Researcher: The target is the AP complex sigma subunit from Mytilus: MIKFIFLFNKIGKPRIVRFYDNPLESQRITVQKEVSNFCLAHSKQEGILDYKDYTLVYRHYGNLVFAAGITEDENELAVLELLHNLVETLMKYLNKVVSCIIILNMDKVHMILDEMIIEGYISETNQSRILAPLQLLDTVRK

The starting nanobody, numbered sequentially, is: QVQLVESGGGLVQAGGSLRLSCAASGSLSRDSIMGWYRQAPGKQRELVAAIAYDGNAQYADSVKGRFTLSRDNAKNTVYLQMNSLKPEDTAVYYCNVEDEREYWGQGTQVTVSS

Predicted complex (target, then binder):
């Protein structure tokens, strides 16, 4: 399963924080710090690394870092592709995937993640289906 | 250490315009993001607009079409042109720079009277 997905900037400030394994609040803060410090210490654009009791999958994109923690029985390459698909989906909806745009659209980013991942498992990969609820919402509000 | 100097706030009637500026001391990296946040009494601080080093600017929905953000990298200065101001735009406006560290201005009051 996917235990968590984080988006943070190049200085380690969280932009999106999603947990699917419901840890204690103190553990949530600790995990966020550990993941951000670890990813920022590594200069590679993407990686798959074993860390404590989870596998960390991460990808740098612009001034953002996309990170997912997964259980050992989860497909690491499928999760790396999920992070790529998330970036592409965000690009289609937002036109640009940078830290300031994520901040301005946090509710929409959470809606995209809710379509892609259900209870820590990949649920939808088709970008048109992922975006359909947002496109309907945008039509009603205009 | 980066210091931010804000200017341009004040009192204006609804429908009026103001121009905020923020100058950063020292050099900023090409990854730096400059922008403006605002905080009204009793509300959380919210991002109003931000601009990347390449000049790509993004805006909160509440200010799109009324506010324009621009950046002069040679002067390390960001400008916020605020047009068609509404009483709802009344807040303390804070300059923000996100680079290796995060830096904040002291804040400038913008008051829009009805």
């Amino acid at each position: 399963m996917i235990k968590f997905i984080f988006l943070f900037n190049k200085i380690g400030k969280p932009r999106i924080v999603r947990f699917y394994d419901n840890p204690l609040e103190s553990q949530r803060i600790t995990v966020q710090k550990e993941v951000s410090n670890f990813c920022l210490a590594h200069s590679k654009q993407e990686g798959i690394l074993d860390y404590k009791d989870y596998t960390l999958v991460y990808r740098h994109y612009g001034n953002l870092v996309f990170a997912a923690g997964i259980t050992e029985d989860e497909n690491e390459l499928a999760v790396l592709e999920l992070l790529h698909n998330l970036v592409e989906t965000l690009m289609k909806y937002l036109n640009k995937v940078v830290s300031c745009i994520i901040i301005l659209n946090m509710d929409k980013v959470h809606m995209i993640l809710d379509e892609m991942i259900i209870e820590g498992y990949i649920s939808e990969t088709n970008q048109s289906r992922i975006l359909a609820p947002l496109q309907l919402l945008d039509t009603v509000r205009k | 250490q980066v210091q931010l100097v804000e200017s341009g706030g004040g009192l204006v009637q609804a429908g009026g315009s103001l121009r905020l500026s923020c100058a950063a001391s020292g050099s900023l990296s090409r990854d730096s993001i400059m922008g403006w946040y605002r905080q009204a009494p009793g509300k959380q601080r919210e991002l109003v607009a931000a601009i990347a080093y390449d000049g790509n600017a993004q805006y909160a929905d509440s200010v799109k079409g009324r506010f324009t953000l621009s950046r002069d990298n040679a002067k390390n200065t960001v400008y916020l042109q605020m047009n068609s101001l509404k009483p709802e735009d009344t807040a303390v406006y804070y300059c923000n720079v996100e680079d290796e560290r995060e830096y904040w201005g002291q804040g400038t009051q913008v008051t829009v009277s009805s």

Modeller: All structures and outcomes here are computed, and no claim about binding has been tested by experiment.

Researcher: The first step is Q58A/D99S. In the binder's CDR2, Q58 rests against target I101, while D99 in CDR3 forms a salt bridge with target K10. What happens?

Modeller: The pair ranks better and is carried forward. A58 grazes target I101 and L104, S99 brushes target I11, and binder E100 takes over the bridge to K10. Alanine may suit that hydrophobic helix surface, though either substitution could be responsible.

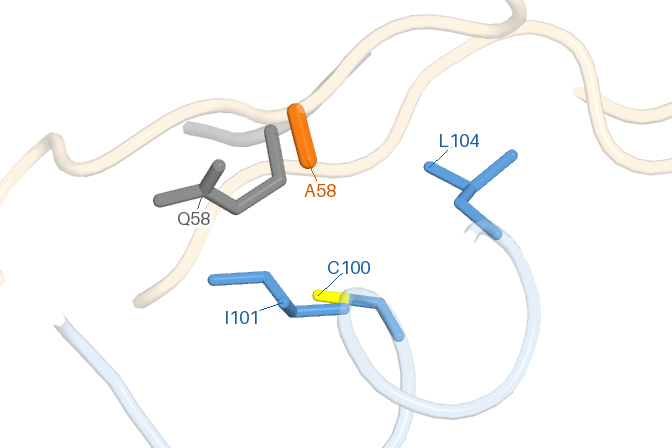
Q58A near target C100, I101 and L104, with the old side chain gray, the new one orange and target residues blue. Throughout, dashed lines are the polar contacts of just the one model drawn; the text counts only contacts that most of the models share.

Researcher: What about A58K/E98T? A58 has only those light contacts, while CDR3's E98 hydrogen-bonds to target N9 and S99 and pairs with target R15.

Modeller: That is strongly disfavored by the calculation, with no reliable pose. Threonine lacks glutamate's reach and charge, and lysine brings a charge toward hydrophobic residues. Either could be costly.

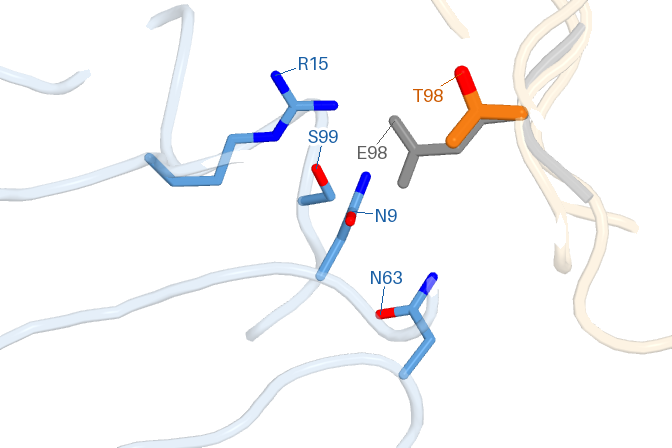
E98T overlaid on the earlier pose, with target N9, R15, N63 and S99.

Researcher: And N56Y? This CDR2 asparagine lies against target K96.

Modeller: It is computed to be favorable, and we keep it. Tyrosine retains the K96 contact and also reaches target I101. Its ring probably covers nonpolar surface that asparagine leaves exposed.

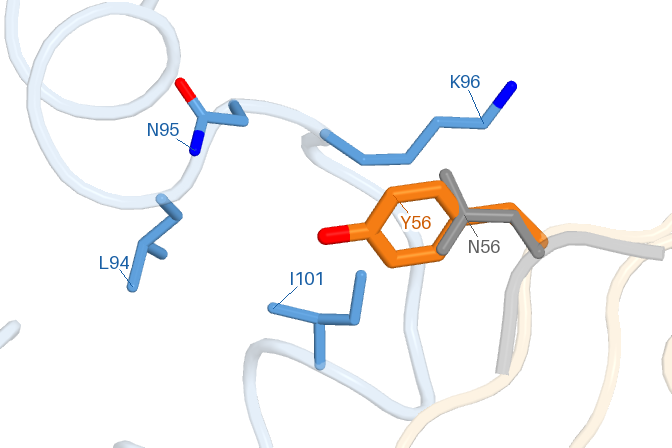
N56Y beside target L94, N95, K96 and I101.

Researcher: Next is D54A/A58Y, both in CDR2. D54 forms a salt bridge with target K96, and A58 skims target I101 and L104.

Modeller: This ranks far worse than the best design so far, and the binder's placement becomes uncertain. Losing the charge pair or crowding the helix could explain it.

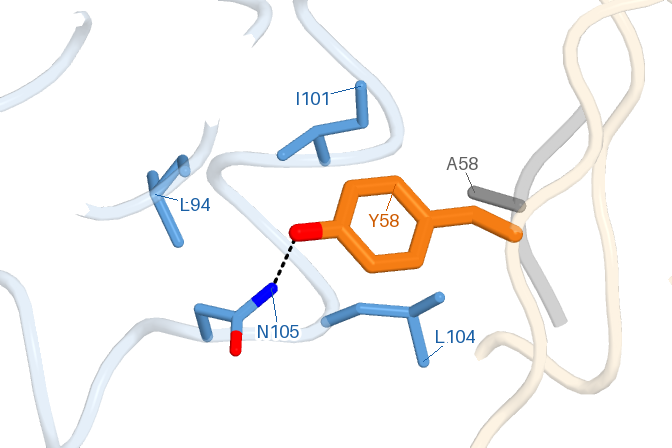
A58Y with target L94, I101, L104 and N105.

Researcher: How does D54E/A58Y fare, replacing the same two residues?

Modeller: It is predicted to be very damaging. E54 keeps the bridge to target K96, and Y58 settles against target I101, but binder Y56 loses its own contact there. The tyrosines may compete for space, although the longer acid could also matter.

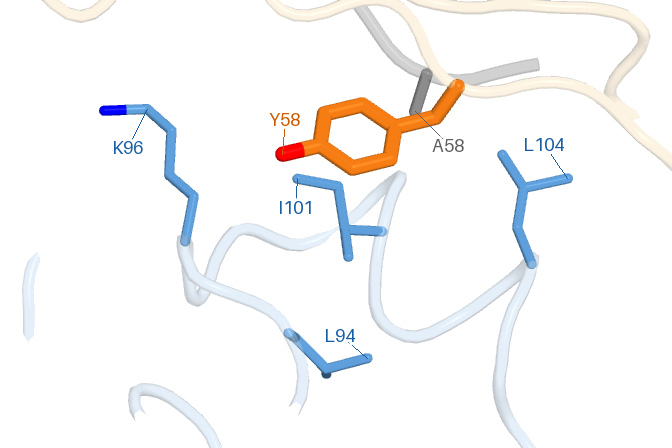
A58Y with target L94, K96, I101 and L104.

Researcher: Consider D54N/S99T. D54 pairs with target K96, and binder S99 now just brushes target K10.

Modeller: The calculation strongly disfavors it. N54 hardly reaches K96, and T99 makes no lasting contact. Binder Y56 gains packing on target N95, and A58 on target L104, but these apparently cannot offset the losses, most plausibly the salt bridge.

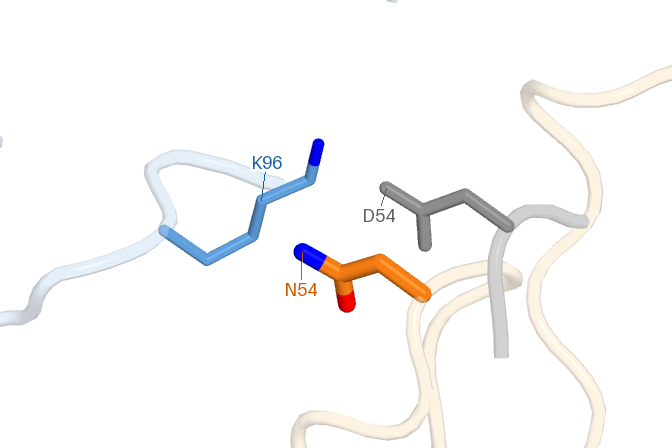
D54N beside target K96.

Researcher: What of A58N/E100Y? A58 sits lightly on target I101 and L104, and CDR3's E100 is now only glancing off target K10 and I11.

Modeller: It ranks far worse, without a dependable pose. Asparagine may be too polar for that helix patch, or removing an acid near a lysine may hurt. The old contacts are too faint to settle it.

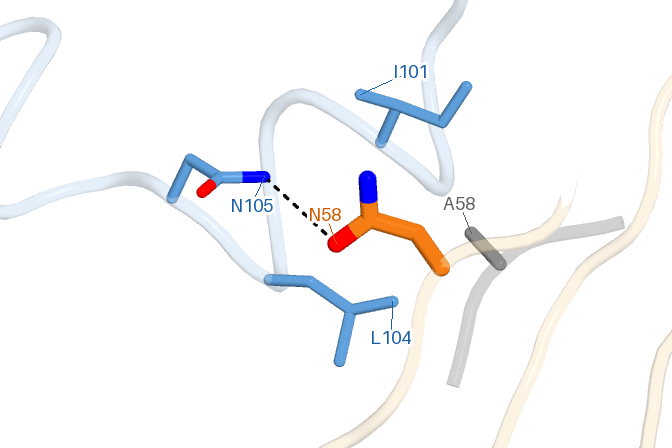
A58N near target I101, L104 and N105.

Researcher: Then S29F/Y56R. S29 in CDR1 grazes target K10, and Y56 lies against target K96 and I101.

Modeller: The pair is predicted to be very harmful, and no convincing pose emerges. Arginine would put positive charge beside K96, a plausible penalty, but the bulky phenylalanine may contribute.

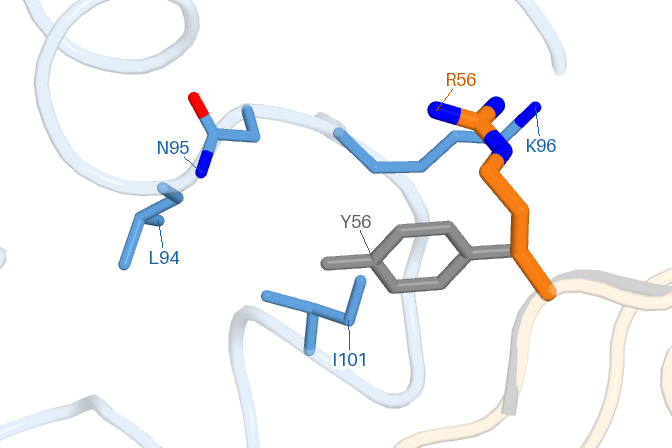
Y56R overlaid on the earlier pose, with target L94, N95, K96 and I101.

Researcher: What does D54N do alone, at the residue bridging to target K96?

Modeller: It is computed to be highly unfavorable. N54 keeps only a faint contact with K96, and binder E98 loses its packing on target N9. Since the amide is about the same size as the acid, charge seems to matter in this version of the binder.

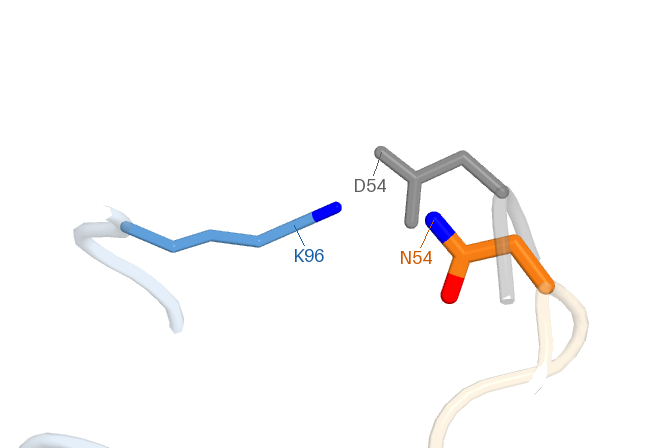
D54N with target K96.

Researcher: Now Y56N/E98D/S99R. Y56 contacts target K96 and I101, E98 engages target N9, R15 and S99, and binder S99 skims target K10.

Modeller: This ranks far worse, with no trustworthy placement. The shorter acid may fall short of R15, arginine may repel K10, and the ring's packing is gone. Their effects cannot be separated.

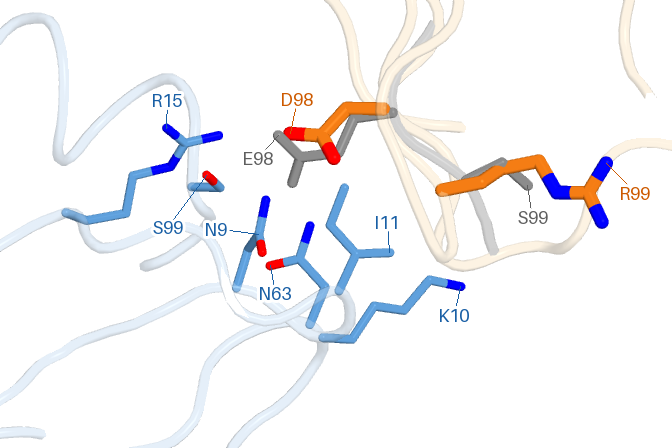
E98D/S99R overlaid on the earlier pose, with target N9, K10, I11, R15, N63 and S99.

Researcher: How about I33G/R101E? CDR1's I33 presses against target V98 and C100, while CDR3's R101 brushes target I11.

Modeller: The pair is predicted to be advantageous and becomes the best design so far. G33 only skims C100, and E101 still brushes I11. Elsewhere, binder D31 packs against target G62, and binder A52 and D54 against target K96. D31 gives up its bridge to target K10, and binder E102 its packing on target K13. Removing bulk may let the binder settle differently, or the new acid may suit the lysine-rich target loop nearby.

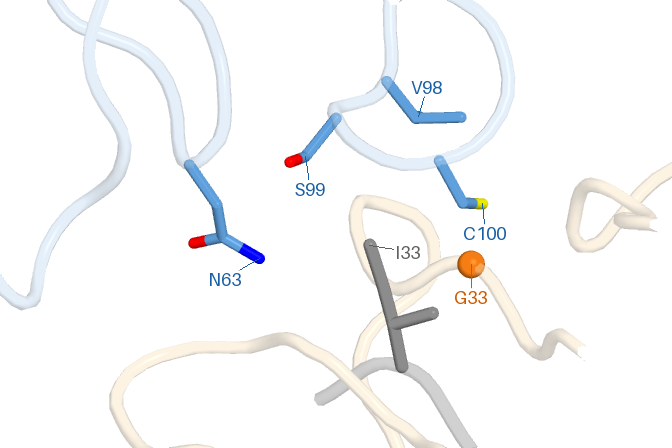
I33G with target N63, V98, S99 and C100.

Researcher: From there, G33L/Y56R/Y59F. G33 is near target C100, and CDR2's Y59 grazes target L104. Y56 now hydrogen-bonds to the backbone of target L94 and nestles against L94, N95, K96 and I101.

Modeller: The calculation strongly disfavors this, leaving the pose unresolved. Leucine restores bulk at 33, and arginine again approaches K96. Both are suspects, and the hydroxyl lost at 59 cannot be excluded.

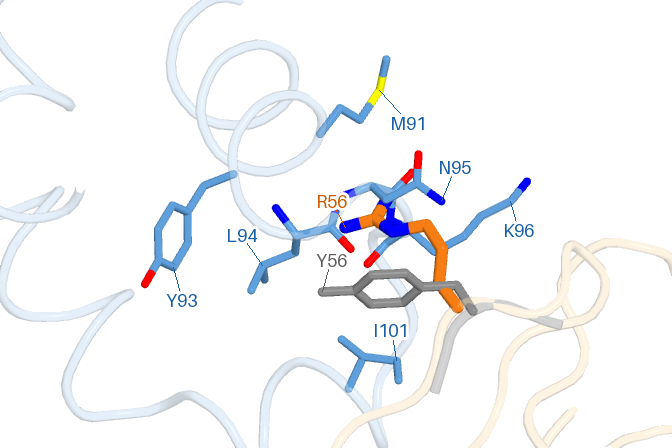
Y56R overlaid on the earlier pose, with target M91, Y93, L94, N95, K96 and I101.

Researcher: And Y56N/S99D? Y56 has the contacts just described, and binder S99 lightly touches target K10 and N63.

Modeller: It is predicted to be tolerated, ranking about the same, and is not kept. N56 preserves the hydrogen bond to target L94 but loses the ring's packing. D99 hydrogen-bonds to N63, binder E100 regains its bridge to K10, and binder E102 loses packing on target I11. Gains and losses may cancel.

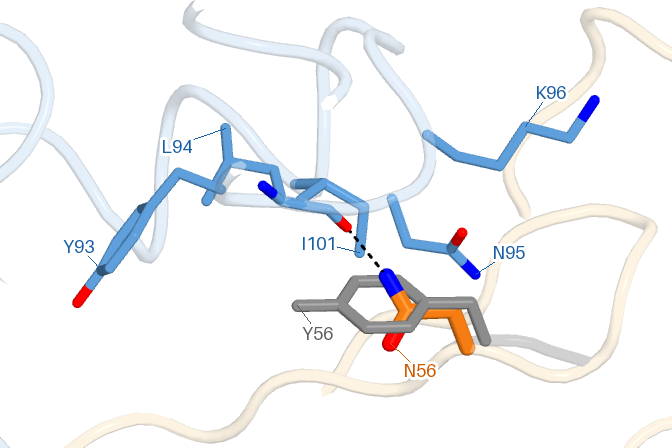
Y56N with target Y93, L94, N95, K96 and I101.

Researcher: Take D54N/A57T/S99D. D54 now rests against target K96, its CDR2 neighbor A57 has no consistent contact, and binder S99 skims target K10 and N63.

Modeller: This is computed to be favorable, and all three carry forward. N54 hydrogen-bonds to target N95, T57 grazes target I101, and D99 hydrogen-bonds to N63, while binder E102 loses packing on target I11. D54N alone ranked far worse earlier, but here there appears to be no salt bridge to sacrifice. That may make the amide acceptable, though the gain could come from its companions.

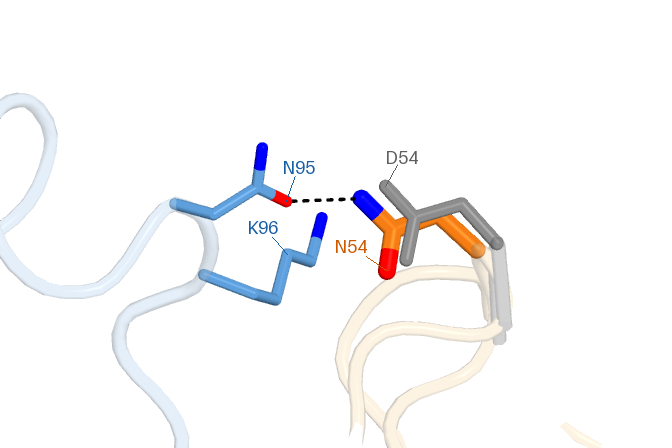
D54N beside target N95 and K96.

Researcher: What about D31T/D99N? CDR1's D31 sits against target G62 and makes a backbone hydrogen bond to target N63, which D99 also hydrogen-bonds.

Modeller: It ranks worse and is dropped. T31 only brushes target N63 and V98, and N99 only brushes N63, although binder N54 gains packing on target K96. Losing the hydrogen bonds to N63 is the likely cost.

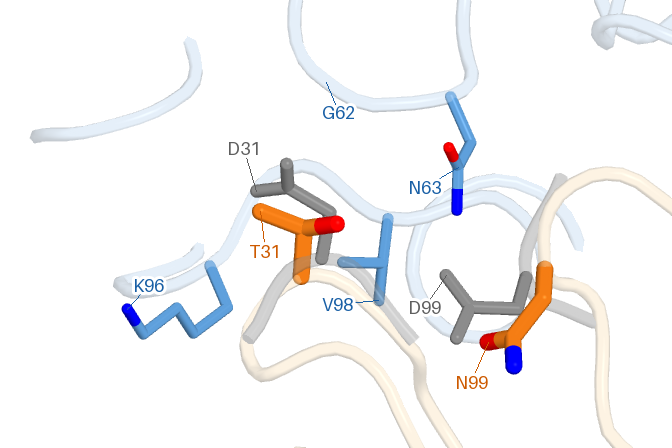
D31T/D99N with target G62, N63, K96 and V98.

Researcher: Which design is best overall?

Modeller: The one from the D54N/A57T/S99D step, which ranks far better than the start and has a confidently predicted interface. It carries I33G/D54N/N56Y/A57T/Q58A/R101E, with position 99 back to aspartate.

Its sequence is: QVQLVESGGGLVQAGGSLRLSCAASGSLSRDSGMGWYRQAPGKQRELVAAIAYNGYTAYADSVKGRFTLSRDNAKNTVYLQMNSLKPEDTAVYYCNVEDEEEYWGQGTQVTVSS

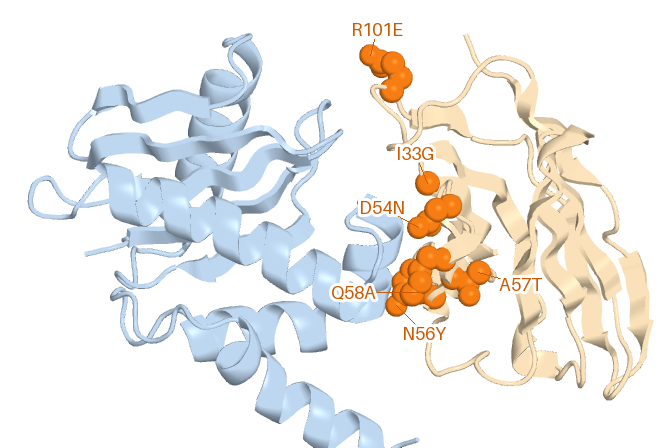
The final complex, with the target pale blue, the binder pale orange and side chains that differ from the start as orange spheres.

Researcher: So what does this target want from a binder?

Modeller: The predictions favor nonpolar cover for the target helix bearing C100, I101, I103 and L104, supplied by the binder's framework L47 and CDR2's A50, Y56 and A58. Tyrosine at 56 is the one gain traced to a single substitution, and it also engages target L94 and N95.

They also favor acids in CDR3: E98 reaching target R15, N9 and S99, E102 pairing with target K13, and D99 joining binder D31 at target N63. Position 54 depends on context, with aspartate preferred while it bridges to target K96, and asparagine fitting once it can hydrogen-bond to target N95.

The calculations argue against enlarging binder G33 or A58, shortening E98, or placing arginine near the target's lysines, though each of those warnings rests on substitutions made in combination.